The binder covers a largely nonpolar surface of a putative sterol carrier protein, where helices rich in methionine and alanine lie beside a loop carrying an aspartate. The binder is a nanobody, and residues are numbered sequentially along each chain, without an antibody numbering scheme.

Target sequence: MYEPFSEAWAKAYCEALNANEAYRQAAATWEGAIVLAVEADPALGLEEKRGIYLDLHHGQCRGARQASPEDFEQAPYVITADARTWKELTEGVMDPVSALMRGKLKLEKGDMAALAGYMMAALELTNTARQVPTLYPEGL

Starting nanobody: QVQLQESGGGLVQAGGSLRLSCAASGSVSDFEGLTWYRQAPGKQREWVATMLGDGQTYYASSVEGRFTLSRDNAKNTVYLQMNSLKPEDTAVYYCNLYFRLTFYWGQGTQVTVSS

Folding the sequences together gives this model.
Amino acid sequence: MYEPFSEAWAKAYCEALNANEAYRQAAATWEGAIVLAVEADPALGLEEKRGIYLDLHHGQCRGARQASPEDFEQAPYVITADARTWKELTEGVMDPVSALMRGKLKLEKGDMAALAGYMMAALELTNTARQVPTLYPEGL
Amino acid sequence: QVQLQESGGGLVQAGGSLRLSCAASGSVSDFEGLTWYRQAPGKQREWVATMLGDGQTYYASSVEGRFTLSRDNAKNTVYLQMNSLKPEDTAVYYCNLYFRLTFYWGQGTQVTVSS
């Protein structure tokens, strides 16, 4: 079991993405690293915003790490949500397109038009995250 | 089961216009997104435009300003109005529906733009 949005979690997620043929096909033309971030929630023990950096390129994850402040600044895409939203997305209760339309997922940095062309890849990202054994904080 | 039918393709001279239709049948209510892709011979499939379920629209830079999405909810149909067509727009155009966590594809409609 991995702590969500930890360094180890990010690496496991990256490996799972590389094993997901549906993601590889859906994201075959995608170029751009993405930071996925969870908002701070002191009630859940999340004292500060936490992110993972995914080096996504042509259907492959070329590397992943816990996101540094530099990664937040330099990555072409930063997508943020609260912890419950991320859990619901990975559990398949909420879909990523609906989450964006409802403001549950926020595109803090990046081009919405580019993302709109990759809805299938977005769904496979969330489907793949569910495959990573994750220990969620109590209260989620 | 959801089925999609594209129509409106054909042969047109450069500078001309066409309107493509993507009609959804079956138990479709609201959708999360509807996307037009195109594929020219020997090339990878290319994203053209997307309409989200709330009506927001997005376009590839190569078509922005020339192509316009619109929707007729009563007919479960999304239209792609293509103006100022260029030979580079020649391709088979496919609609793709994202509905209830599932993607559905149409069979495609040919657009040919002659110089």

Every structure here, and every gain, loss or tie, is a computed estimate rather than a measurement. Each variant is built on the running best and compared with it.

## Variant 1

What happens with G53D, D54N and Y58N in the binder's CDR2, plus L101I in CDR3? The variant comes out far behind in the prediction, with no reliable bound structure. In the starting design, Y58 lies against target M112, A113 and A116. A small, polar asparagine would probably cover that patch poorly, though any of the four substitutions could be responsible.

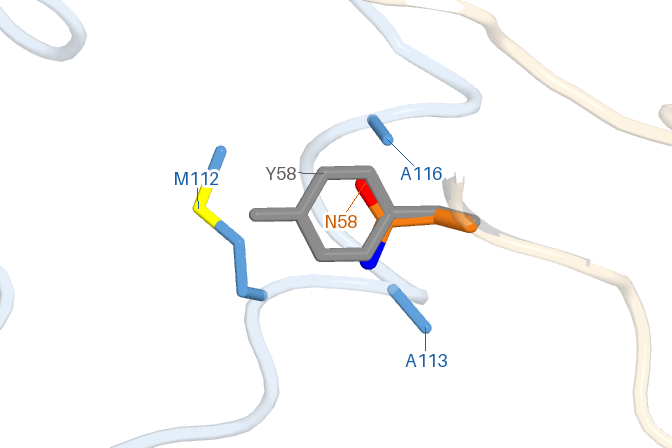
Y58N, overlaid on the earlier pose, with target M112, A113 and A116; close-ups show old side chains gray, new ones orange and the target blue. Throughout, dashed lines are the polar contacts of just the one model drawn; the text follows the consensus of the predictions, so the two can differ.

## Variant 2

How do L52F and Y58F in CDR2 fare with Y98I and L101E in CDR3? They are expected to hurt badly, and the model cannot place the binder with confidence. Binder Y98 spans target D95, V97, M119 and L123, a reach isoleucine may lack. L101E also puts a negative charge where leucine touches the target's acidic D95, which could cause repulsion.

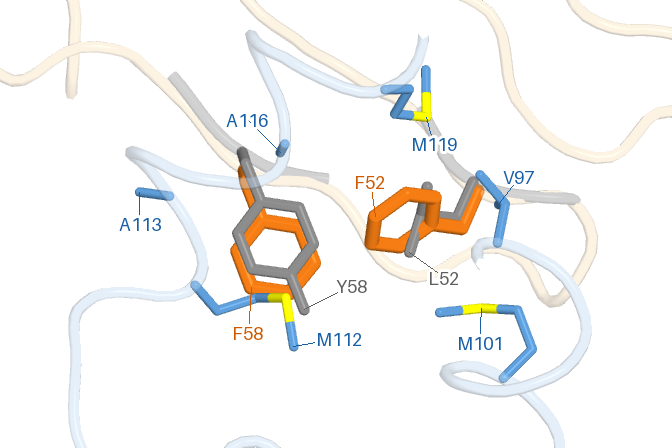
L52F and Y58F, with target residues including M101, M112 and A116.

## Variant 3

What follows from S29F and E32Q in CDR1, Y58F in CDR2 and F99L in CDR3? This variant is superior by the score and becomes the running best. Binder E32 sits close to the like charge of target D95. Glutamine keeps the contacts with D95 and V97 without that charge, a plausible source of the gain.

Binder F58 covers the same nonpolar patch as tyrosine, while positions 29 and 99 make no lasting contact before or after. No substitution is tested alone, so all four carry forward with shared credit.

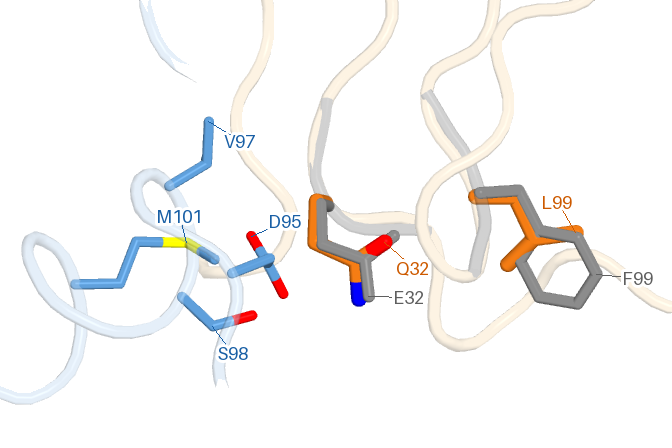
E32Q and F99L, with target D95, V97, S98 and M101.

## Variant 4

Where do L52V and D54K in CDR2, with L101T in CDR3, leave the design? Far behind in the prediction, and without a dependable pose. Binder L52 and D54 both rest on target M101. Valine shortens one side chain and lysine reverses the other's charge, so the fit around that methionine may suffer.

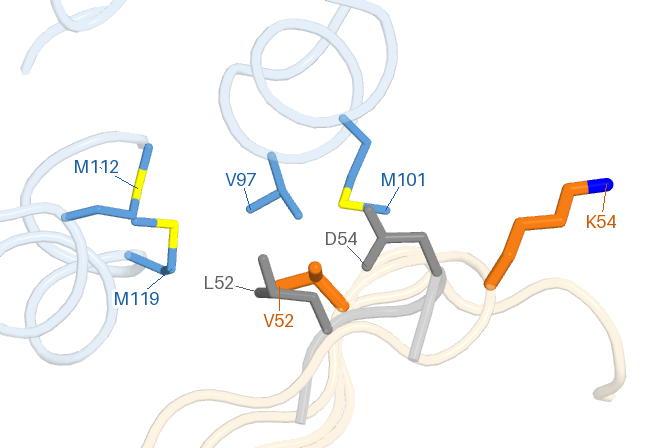
L52V and D54K, with target V97, M101, M112 and M119.

## Variant 5

What comes of T50V in CDR2 together with Y98L, L101Y and F103I in CDR3? The result is greatly inferior by the score, and no convincing complex emerges. Binder T50 hydrogen-bonds to the backbone of target A116, which valine's side chain cannot do. Losing the rings at binder positions 98 and 103 may also loosen the packing against target M119 and L123.

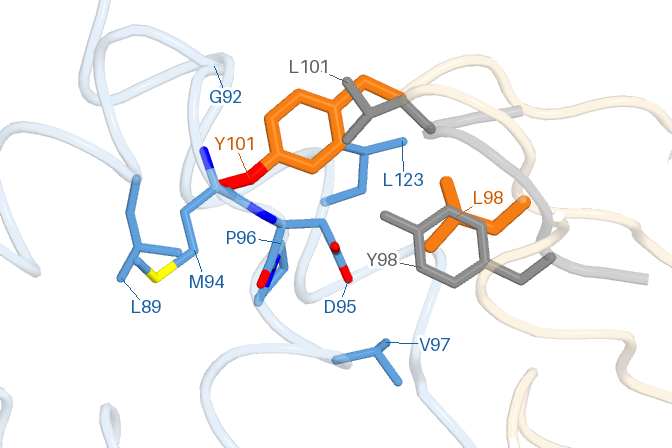
L101Y and Y98L, with target residues including D95, V97 and L123.

## Variant 6

How does the binder respond to G53L and D54F in CDR2, with Y98W and F103I in CDR3? The set is expected to hurt considerably. Binder F54 reaches target R102 as well as M101, and L53 only grazes them. The bulkier W98 trades target D95 for P96, I103 loses M119, and binder L101 picks up G92. The new contacts evidently do not compensate, though the harmful change cannot be singled out.

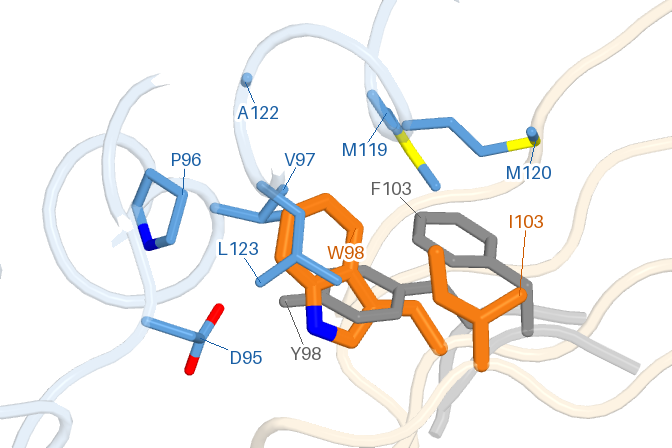
Y98W and F103I, with target residues including P96, M119 and L123.

## Variant 7

What is the effect of G33D in CDR1 alongside D54Y and F58I in CDR2? The prediction puts this variant far behind and leaves its placement uncertain. Binder G33 just brushes target M119, so aspartate could force a charge against a greasy side chain. Isoleucine also lacks the flat face that F58 presents to target M112, A113 and A116.

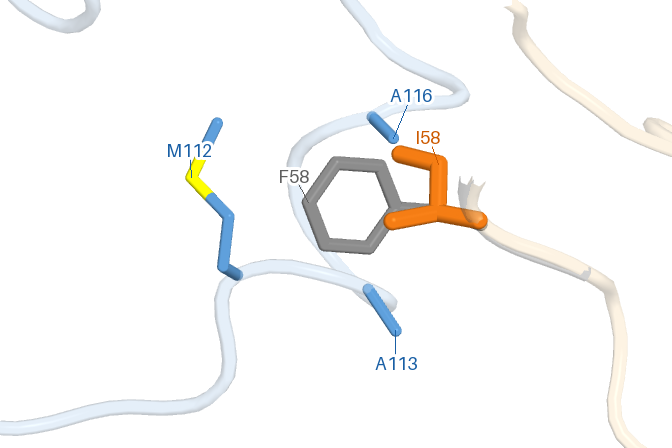
F58I, overlaid on the earlier pose, with target M112, A113 and A116.

## Variant 8

What about T35I in CDR1, G53P and D54H in CDR2, and F103I in CDR3? By the score, the combination is much inferior. Binder I35 and L52 gain packing on target M119 and binder L101 reaches G92, but I103 gives up M119. Neither P53 nor H54 stays in contact with the target. Proline restricts the backbone and may bend this turn away from target M101.

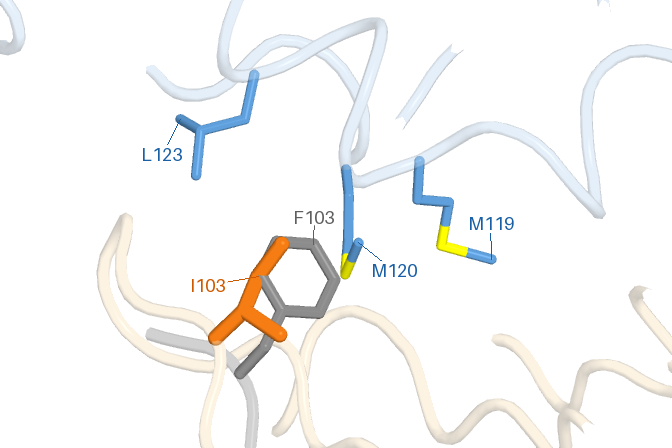
F103I, with target M119, M120 and L123.

## Variant 9

How do G33A in CDR1, G53S in CDR2 and L101F in CDR3 work together? They come out behind in the prediction. Binder A33 now leans on target M119, S53 still skims M101, and F101 spreads across G92, M94, D95 and L123. Binder Q32 gains a hydrogen bond to D95 but loses V97, while T50 loses M119 and Y98 loses L123. The added bulk may displace existing packing.

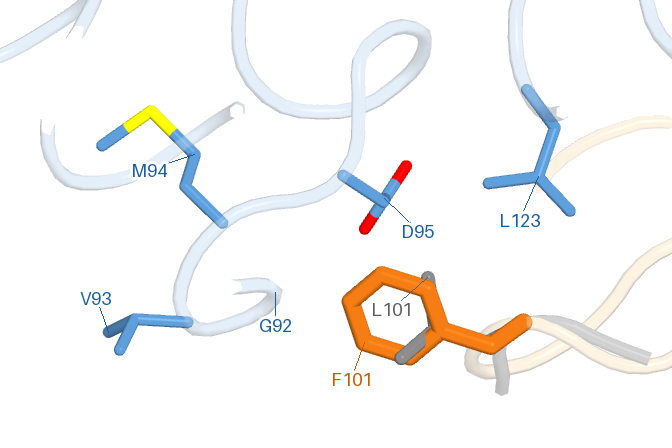
L101F, with target G92, V93, M94, D95 and L123.

## Variant 10

What do Q56R in CDR2 and Y98F in CDR3 do? They are expected to help, and both enter the running best. Binder F98 keeps tyrosine's contacts with target D95, V97, M119 and L123, suggesting that this mostly nonpolar site has no need for the hydroxyl. Binder R56 lightly touches target L100 and M101, where glutamine had no steady contact, and binder Q32 gains packing on M101. Either substitution could account for the improvement.

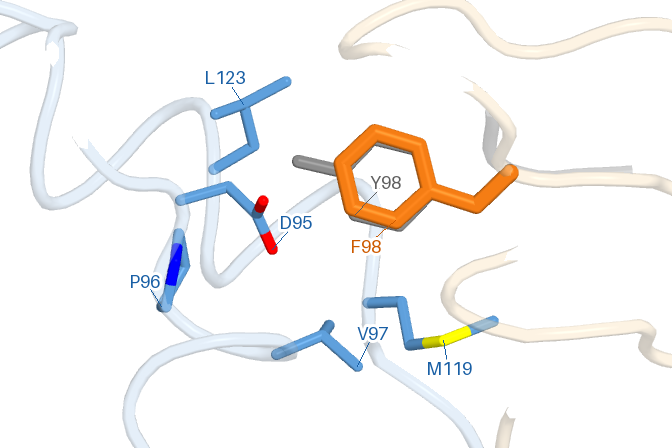
Y98F, with target D95, P96, V97, M119 and L123.

## Variant 11

How does the design fare with V28I and D30G in CDR1 and L101R in CDR3? It comes out ahead in the prediction, and all three carry forward. Where binder L101 simply touched target D95, R101 lies against V93 and hydrogen-bonds to its backbone. Binder Q32 also gains a hydrogen bond to D95.

Arginine's long side chain suits reaching exposed backbone oxygens, and no salt bridge to D95 is seen. Binder positions 28 and 30 stay off the interface, but could contribute through loop shape or overall charge.

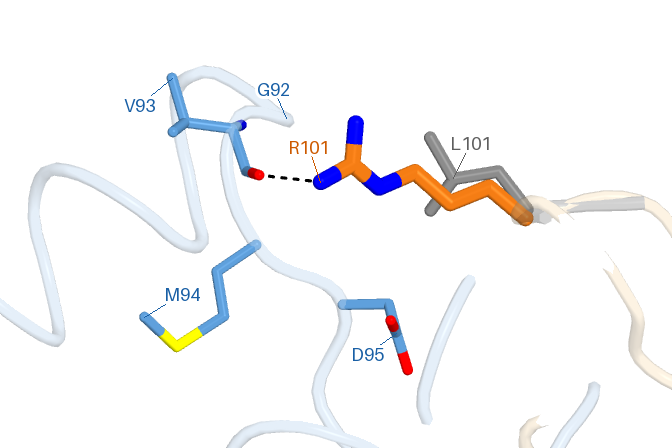
L101R, with target G92, V93, M94 and D95.

## Variant 12

What results from Q32Y in CDR1, G53F in CDR2 and F98V in CDR3? The variant is far inferior by the score, with no trustworthy pose. Tyrosine is unlikely to reproduce the hydrogen bonds from binder Q32 to target D95 and S98. Valine may leave a gap where F98 meets target V97, M119 and L123, and a ring at binder position 53 may strain the turn.

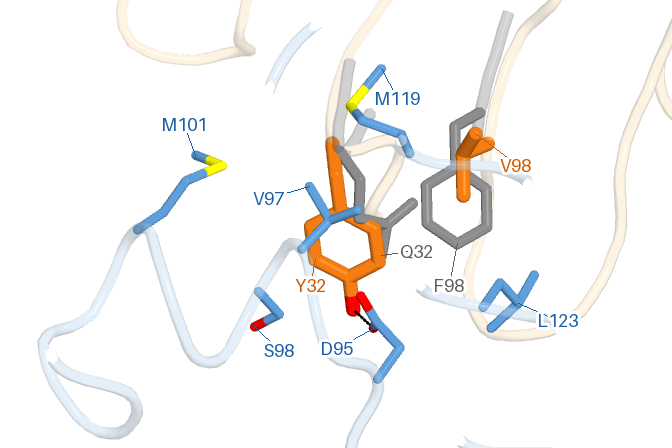
Q32Y and F98V, with target residues including D95, S98 and M119.

## Variant 13

What if CDR2 takes T50F, G53V, D54Y and F58N at once? These are expected to hurt severely, and the binding pose is unresolved. Phenylalanine removes the hydroxyl with which binder T50 bonds to the backbone of target A116, and probably crowds that helix. Asparagine at 58 again puts a polar group at a nonpolar patch.

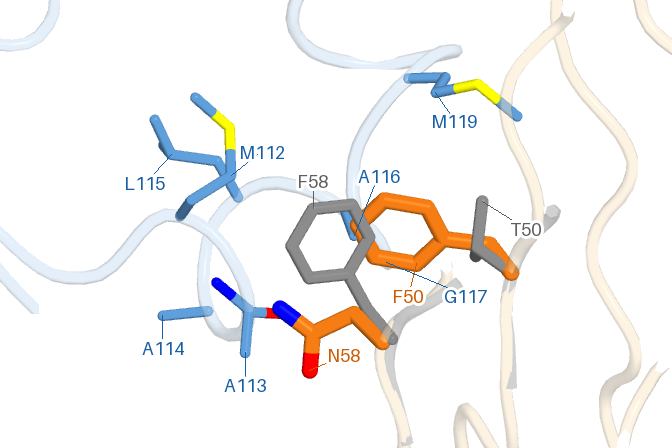
T50F and F58N, overlaid on the earlier pose, with target residues including M112, A116 and M119.

## Variant 14

How do F98M and F103G in CDR3 compare with the running best? They come out about level in the prediction and are not kept. Binder G103 loses target M119 and L123 and barely reaches M120, while M98 keeps phenylalanine's contacts and adds M120. The hydrogen bonds from binder Q32 and R101 disappear too.

Flexible methionine may partly cover for the missing ring, but the contacts do not fully explain the tie. It also cautions against blaming F103I for earlier losses.

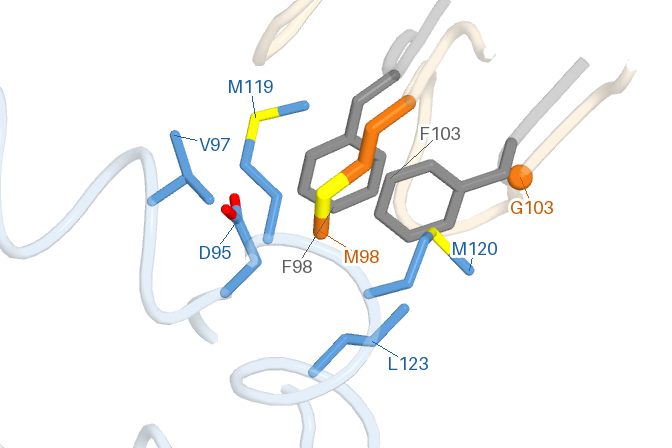
F98M and F103G, with target D95, V97, M119, M120 and L123.

## Variant 15

What is the outcome of F58Y in CDR2 with R101K in CDR3? The pair falls far behind in the prediction. Binder Y58 touches the same target residues as phenylalanine. K101 bonds to the backbone of target G92 instead of V93 and loses the V93 packing, while binder Q32 loses its bond to S98.

Lysine may be a poor stand-in for arginine's broad, flat tip, or the restored hydroxyl may be unwelcome. These modest contact changes do not clearly account for so large a drop.

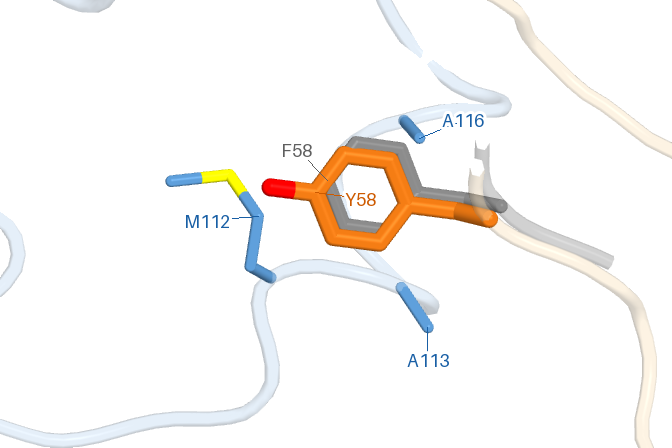
F58Y, with target M112, A113 and A116.

## Variant 16

What do G53Y in CDR2 and R101Y in CDR3 bring? The score finds them much inferior. Binder Y53 packs against target M101, which glycine hardly touched. Y101 gives up the V93 packing but lies against G92, M94 and D95 and hydrogen-bonds to the backbone from G92 through D95. These richer contacts do not explain the loss, which might reflect the missing glycine or positive charge.

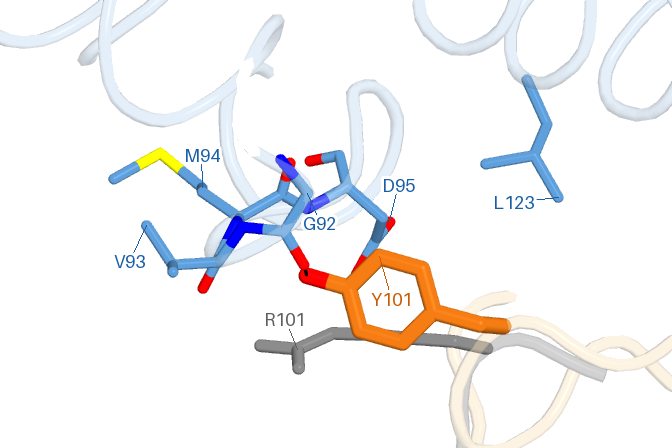
R101Y, with target G92, V93, M94, D95 and L123.

## The overall best

Variant 11 is the overall best, far ahead of the start in the prediction and with a confidently modelled interface. It carries V28I, S29F, D30G, E32Q, Q56R, Y58F, Y98F, F99L and L101R.

Final nanobody: QVQLQESGGGLVQAGGSLRLSCAASGSIFGFQGLTWYRQAPGKQREWVATMLGDGRTFYASSVEGRFTLSRDNAKNTVYLQMNSLKPEDTAVYYCNLFLRRTFYWGQGTQVTVSS

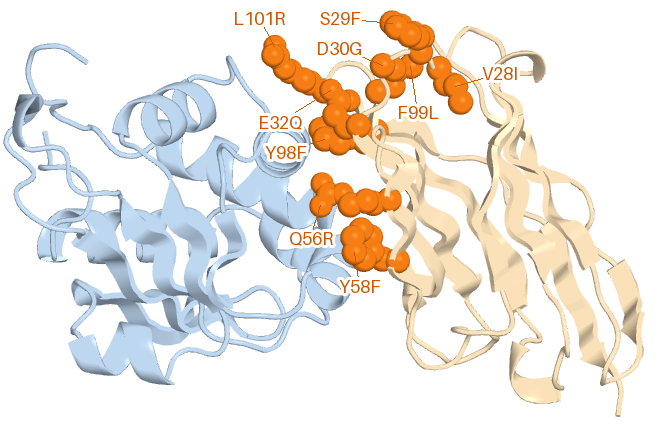
The whole final complex, with the target pale blue, the binder pale orange and side chains that differ from the start as orange spheres.

## What the target wants

On the target's helices, the predictions favor nonpolar cover: binder F58 on M112, A113 and A116, and binder F98 on V97, M119 and L123. Binder F103 and framework Y37, W47 and W105 extend that cover, although the ring at 103 appears dispensable when 98 is methionine. Binder T50 supplies a small side chain that bonds to the backbone of A116, and L52 and D54 rest on target M101.

Around the target's loop, the predictions favor polar partners: neutral glutamine at binder position 32 for D95 and S98, and arginine at 101 for the V93 backbone.

They argue against acidic side chains near target D95, small or branched residues at binder positions 58 and 98, and changes to binder G33, T50, L52, G53 or D54. Every variant altering one of those five falls behind, though always with other substitutions present. Extra contacts alone do not make a better predicted binder.